# Shaping a minibinder against MPT63

Let's begin with a tryptophan. It sits in a loop of MPT63, an immunogenic protein of Mycobacterium tuberculosis, and offers its broad ring to the second helix of our 65-residue binder.

Our target: AYPITGKLGSELTMTDTVGQVVLGWKVSDLKSSTAVIPGYPVAGQVWEATATVNAIRGSVTPAVSQFNARTADGINYRVLWQAAGPDTISGATIPQGEQSTGKIYFDVTGPSPTIVAMNNGMEDLLIWEP

Our starting binder: SEDERILEALLDEFRRFARRALRESGSQEAAEYAADMFAEIAANPDPIGLAEQFLFNAALGQPDQ

The two are predicted to dock like this:
Amino acid sequence: AYPITGKLGSELTMTDTVGQVVLGWKVSDLKSSTAVIPGYPVAGQVWEATATVNAIRGSVTPAVSQFNARTADGINYRVLWQAAGPDTISGATIPQGEQSTGKIYFDVTGPSPTIVAMNNGMEDLLIWEP
Amino acid sequence: SEDERILEALLDEFRRFARRALRESGSQEAAEYAADMFAEIAANPDPIGLAEQFLFNAALGQPDQ
Repeated sequence: AYPITGKLGSELTMTDTVGQVVLGWKVSDLKSSTAVIPGYPVAGQVWEATATVNAIRGSVTPAVSQFNARTADGINYRVLWQAAGPDTISGATIPQGEQSTGKIYFDVTGPSPTIVAMNNGMEDLLIWEP
Repeated sequence: SEDERILEALLDEFRRFARRALRESGSQEAAEYAADMFAEIAANPDPIGLAEQFLFNAALGQPDQ
């Protein structure tokens, strides 16, 4: 059942009802960042996390826009999915058995976040917390 | 082309999900998610794959059948 909650640094898995598609996401190293996001008007402080997506069964196209950084009391900060640097996680489809690692970035306009969450637009699916 | 038809069908299905999310939550946040997700599909090298992934993620939040 969703959301699935785990510690930062752990791989959390998503699977369809029949187990035909299985993917894992790992998120770690949530921290403030000195990265410059060219062409994007950042309102607050840039933060980053390291994300790994793992195509366990089936291919996977990473849904980067669904990430948030979040404070313990529930304030969400937008992922800067448009960031396109050499360290940024790739949006390219990955084949079964492969994984992709890169940075995801957030525009933190308030208190420091401690949580990363993936939300499908209606509800949380995956939550990483200290 | 066939890919264009497939993508159009996937976008129609995702649009229905996005409208439901906005109605049920009533929040500006749901609208922002939808806008970002459509823009990400448009920018992705595999738009069909990403649209499919968004629909996969949308289905995970549904009650078990």

That tryptophan is the target's W81. Elsewhere, the binder's first helix leans on target M122, and its third reaches from target A63 to a patch around M14. Every structure here is computed, and every change in binding is a prediction model's assessment of the interface, not a measurement. We build each variant on the best design so far, the reference, and compare the two.

## The tryptophan and the M14 patch

Our first variant combines S27->D, A39->E and L60->V. The binder's loop residue S27 has no lasting contact, A39 rests on target W81, and L60 touches target Y2 and M14. This form is predicted to grip the target less tightly. E39 still meets W81, but binder A43 loses it, and V60 trades M14 for target L125. Glutamate may crowd the ring, though we cannot separate the mutations.

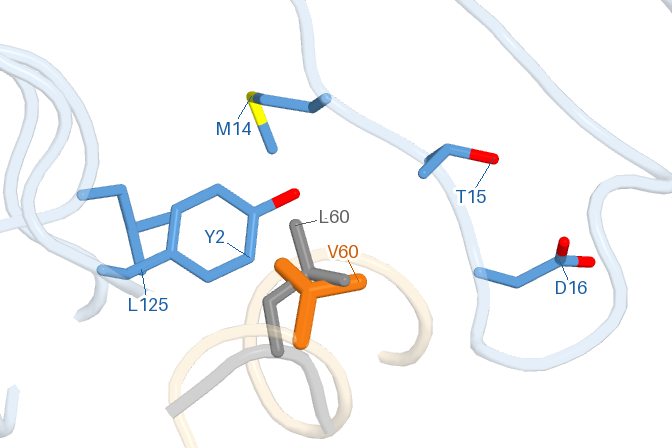
L60->V, with the old side chain gray, the new one orange, and target residues including Y2, M14 and L125 blue. Dashes in these pictures mark polar contacts in a single prediction; the text goes by what most predictions agree on, which may be fewer bonds.

Next come D36->W, N44->T, D46->T and L60->I. Binder D36, N44 and D46 hydrogen-bond to target W81, the G91 backbone and T93 respectively, while L60 lies on the M14 patch. With these mutations, the predicted grip is far worse. W36 spreads over target R78, V79 and W81, and I60 keeps its patch, but those hydrogen bonds vanish. Perhaps added packing cannot replace them.

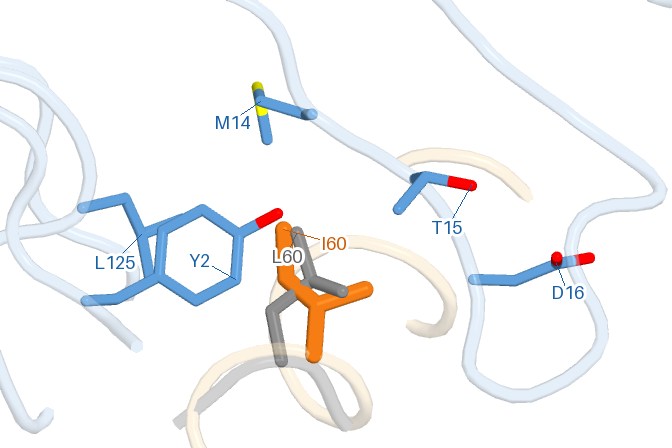
L60->I beside target Y2, M14 and L125.

Now take Y33->F alone, in helix 2. The tyrosine hydrogen-bonds to target N68 and touches N119 and G121. When this mutation is modeled, the complex is slightly destabilized. Lacking the hydroxyl, F33 leaves N68 and lies against target Q66, R78 and the N119 to G121 stretch. A purely nonpolar ring probably suits these polar surroundings less well.

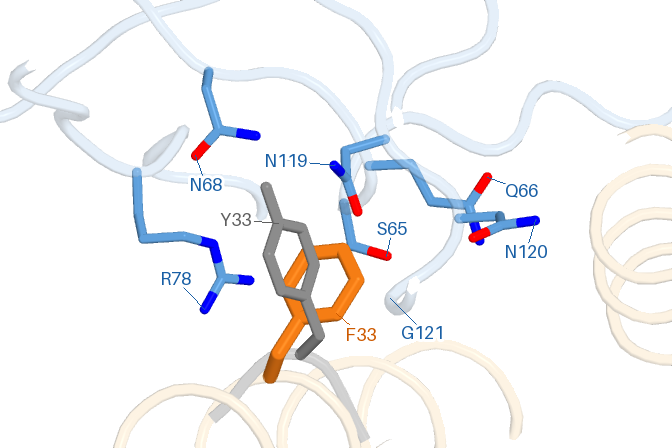
Y33->F among target Q66, N68, R78 and N119.

Consider E24->S, A30->Q, A39->Y and F56->H. Binder E24 and A30 graze target M122 and G121, A39 meets W81, and F56, in helix 3, covers target M14, T15, D16, V21 and L23. This set leaves the predicted hold much looser. S24 has no steady partner, Q30 reaches M122, and Y39 stays on W81. H56 keeps only T15 and D16, so lost hydrophobic contact is one plausible cause.

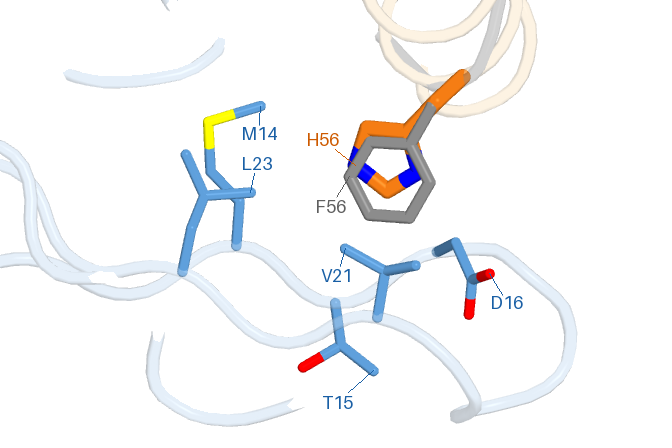
F56->H beside target M14, D16, V21 and L23.

We turn to F56->T, A58->L and G61->Y, all in helix 3. F56 covers the M14 patch, while binder A58 and G61 both brush target N120. This form is expected to grip far less tightly. L58 settles against N120 and Y61 reaches target T17, but T56 retains just target T15 and D16. A polar residue may serve this patch poorly, although the added bulk nearby could matter too.

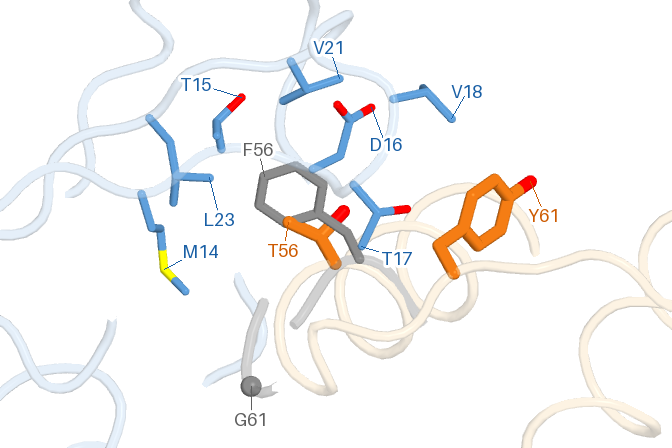
F56->T and G61->Y with target M14, T15, D16 and T17.

What about F56->I by itself, replacing the ring that spans the M14 patch? With this mutation, the predicted grip is about the same, and the reference stays. I56 touches target D16 and V21, and binder L60 also picks up D16. Apparently this position can do without an aromatic ring if it remains hydrophobic.

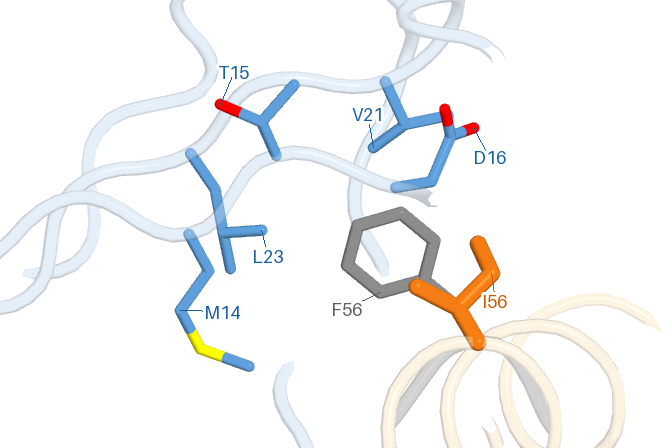
F56->I beside target M14, D16 and V21.

Now combine Q53->S, F56->N, N57->I and G61->Y. Binder Q53 and G61 make only glancing contact, F56 covers its patch, and N57 hydrogen-bonds to target Q66 and, through its backbone, N120. In the model, the complex is strongly destabilized. S53 bonds to the target's T61 backbone and Y61 meets M122 and E123, but N56 keeps only D16, and I57 packs without those hydrogen bonds. Swapping the polar and nonpolar roles of 56 and 57 may mismatch both.

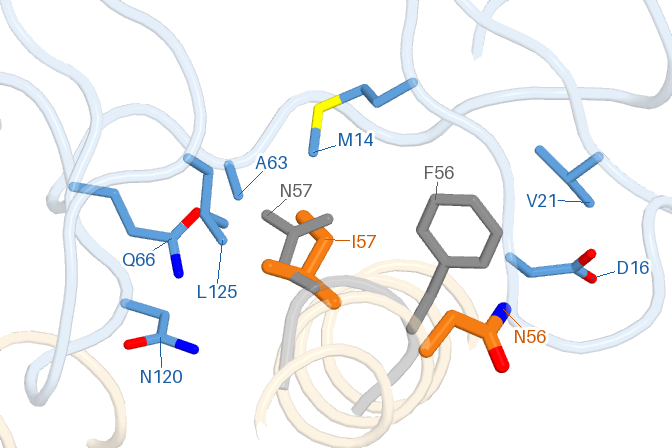
N57->I and F56->N near target M14, D16, Q66 and N120.

## The loop around M122 and its polar neighbors

Our next variant is Y33->Q, replacing the tyrosine that bonds to target N68 and touches N119 and G121. It leaves the predicted hold slightly tighter and becomes the reference. Q33 gives up the ring's packing and hydrogen-bonds to the target's N119 backbone. A flexible amide seems to suit this polar spot a little better.

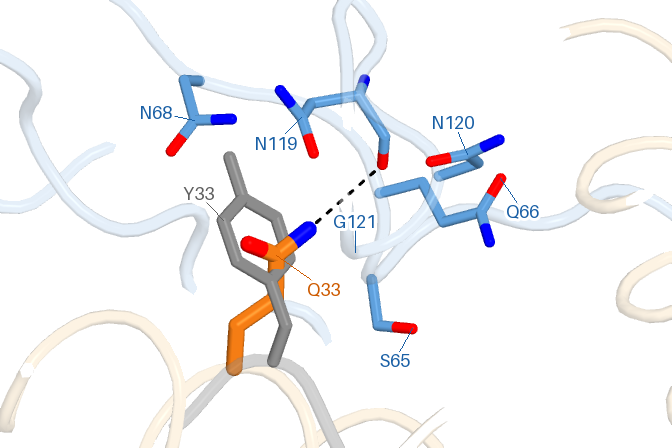
Y33->Q near target N68, N119 and G121.

To that we add E24->R, A30->V, M37->N and F56->I. Binder E24 skims target M122, A30 has no steady partner, M37 lies on target Q66 and N120, and F56 covers the M14 patch. This form is predicted to grip more tightly, so all four mutations carry forward. R24 rests on M122 and forms a salt bridge with target E123, while N37 hydrogen-bonds to target S65. V30 grazes target G121, and I56 meets D16 and V21. Since F56->I alone made little difference earlier, the new polar pairings are plausible contributors, but neither is isolated.

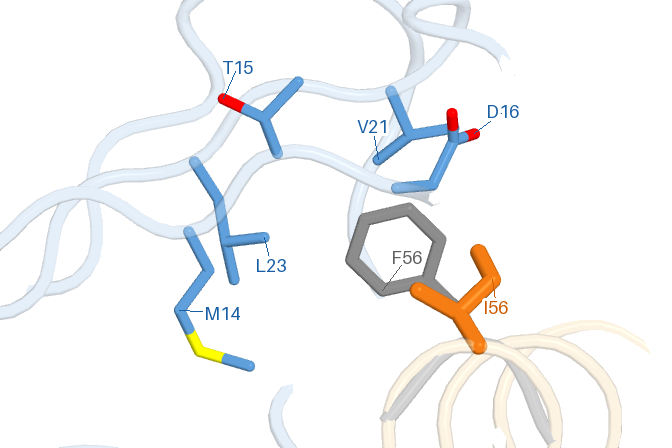
F56->I with target D16, V21 and L23.

Next are F17->Y, E32->D, E52->R and F54->M. Binder F17, in helix 1, touches target N120 and M122; E32 brushes target R78; E52 has no lasting contact; and F54 lies on target A63 and Q66. With these, the predicted grip is about the same, and we keep the reference. Y17 adds hydrogen bonds to N120 and M54 keeps the ring's partners, while D32 and R52 hold no steady contact. Binder D36 loses a salt bridge to R78, so gains and losses may cancel.

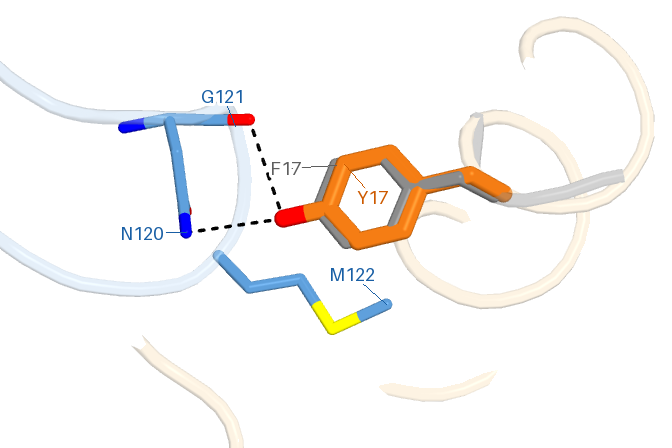
F17->Y against target N120, G121 and M122.

Try E29->D, Q33->F and F54->L. Binder E29 bonds to target N76, Q33 bonds to the target's N119 backbone, and F54 covers A63 and Q66. When these are modeled, the complex is greatly destabilized. The shorter D29 loses N76, F33 packs without the backbone bond, and L54 lets go of A63. Losing polar anchors along helix 2 probably contributes, despite a new salt bridge from binder E32 to target R78.

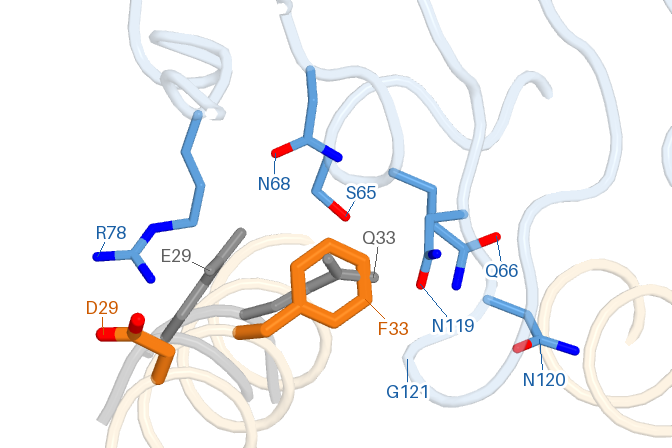
Q33->F and E29->D near target Q66, R78 and N119.

## The binding faces of helices 2 and 3

Here is A39->V alone, at the alanine resting on target W81. It leaves the predicted hold looser. V39 still touches the ring, but binder D36 no longer packs there, and binder E29 and E40 lose bonds to target N76 and the V64 backbone respectively. A larger side chain may disturb how helix 2 sits, which also fits the glutamate and tyrosine variants.

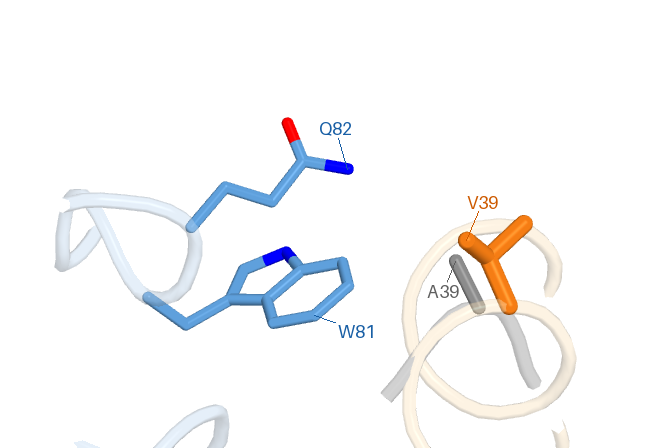
A39->V beside target W81 and Q82.

Now we have F17->Y, A34->M, F54->M and L60->A. Binder F17 touches target N120 and M122, A34 has no steady partner, F54 covers target A63 and Q66, and L60 lies on target Y2, M14 and D16. This form is predicted to grip about as tightly, so the reference stands. Y17 bonds to N120, M34 grazes it, and M54 keeps its partners. A60 retains only Y2, and binder R24 loses its salt bridge. Either leucine is dispensable here, or the other mutations compensate.

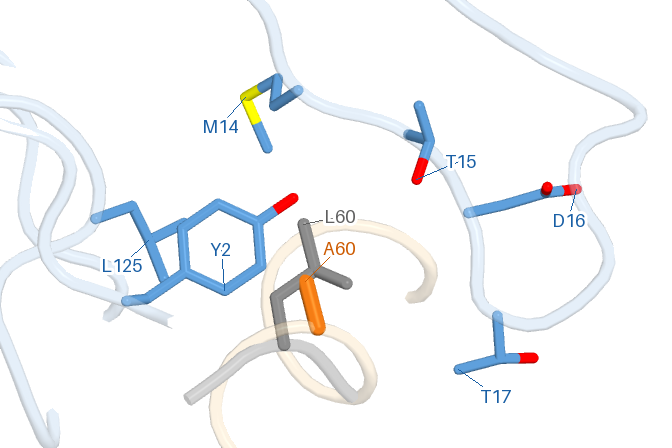
L60->A near target Y2, M14 and D16.

Next, F17->Y joins Q33->F, E40->Q and L60->V. Binder F17 and Q33 engage the target around N119 and N120, L60 covers the M14 patch, and E40 bonds to the target's V64 and S65 backbones and the S65 side chain. With this set, the predicted grip is worse. Y17 again bonds to N120 and V60 keeps the patch, but F33 lacks the N119 bond, and Q40 bonds to the target's W81 backbone instead. A carboxylate may be the better partner for the V64 and S65 backbone.

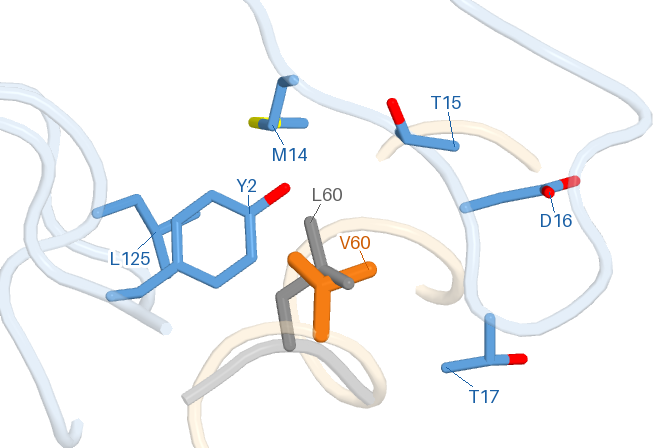
L60->V among target Y2, M14, D16 and L125.

Take A21->G, L50->F and G61->W. Binder A21 touches target M122, L50 rests on target T61 and A63, and G61 skims target Y2, E123 and L125. The modeled complex is strongly destabilized. F50 adds target P62, but G21 hardly reaches M122, W61 finds no steady partner, and binder R24, E29 and Q33 lose their polar links. The contacts do not single out a cause, though glycine could weaken helix 1 and the large rings could shift helix 3.

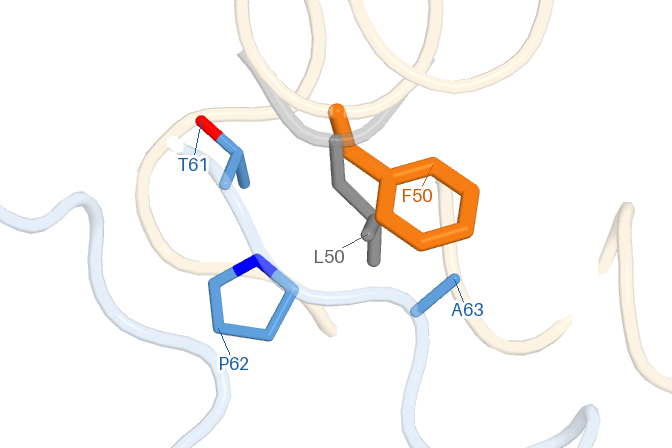
L50->F against target T61, P62 and A63.

Then come R24->E, Q33->F and A39->E. In the reference, these binder positions pair with target E123, bond to the N119 backbone and rest on W81, respectively. The mutations leave the predicted hold far looser. The model cannot place the binder reliably, so we have no new contacts to read. Charge repulsion near E123, a missing hydrogen bond and crowding at W81 are all possible.

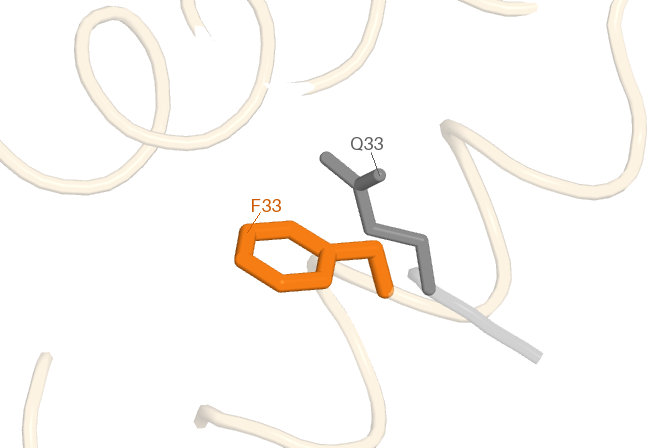
Q33->F, with the old binder laid onto the new pose and no target residue near enough to draw.

Now consider L22->I, E32->D and F54->M. Binder L22, in helix 1, has no lasting target contact, E32 brushes target R78, and F54 covers target A63 and Q66. This form is predicted to grip slightly more tightly and becomes the reference. All three positions behave much as before, while binder F17 gains target G121. That hints at a small adjustment in packing, but the contacts do not really explain the gain.

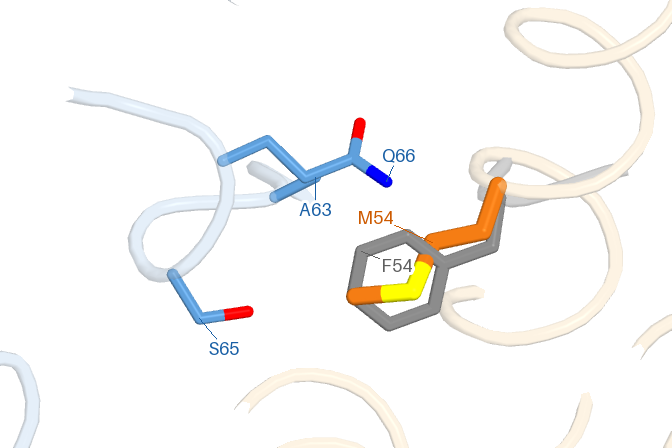
F54->M beside target A63, S65 and Q66.

## The whole interface

That variant is our best overall, with far stronger predicted binding than the start. It carries L22->I, E24->R, A30->V, E32->D, Y33->Q, M37->N, F54->M and F56->I.

Its sequence: SEDERILEALLDEFRRFARRAIRRSGSQEVADQAADNFAEIAANPDPIGLAEQMLINAALGQPDQ

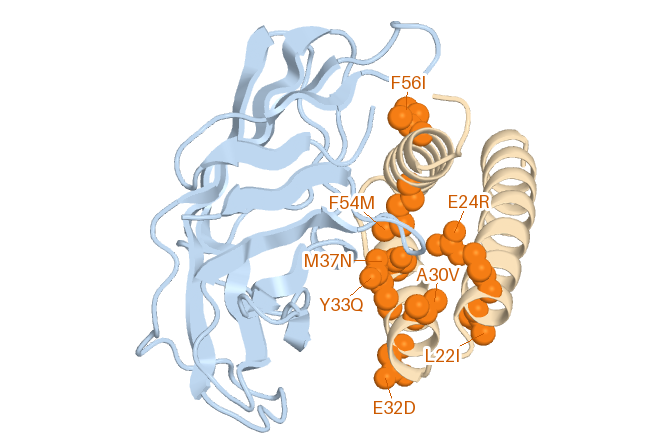
The final complex, with the target pale blue, the binder pale orange, and side chains that differ from the start as orange spheres.

So what does MPT63 want from a binder? Along helix 2, the predictions favor polar side chains that reach specific target partners: E29 to N76, Q33 to the N119 backbone, D36 to R78, N37 to S65, and E40 to V64 and S65. Binder alanines 39 and 43 lie against target W81, and 39 does best kept small.

On helix 1, they favor an aromatic residue at 17 and alanine at 21 against target M122, with arginine at 24 facing E123. On helix 3, they favor leucine at 50 and methionine or phenylalanine at 54 over target A63, isoleucine or phenylalanine at 56 against V21, and asparagine at 57 for Q66. Leucine at 60 covers the M14 patch, though alanine is tolerated in one combination.

Single mutations argue against valine at binder position 39 and, mildly, phenylalanine at 33. With less certainty, because the evidence comes from combinations, the predictions also favor avoiding polar residues at 56, large rings at 61, and the loss of the hydrogen bonds made by helix 2 and the loop that follows it.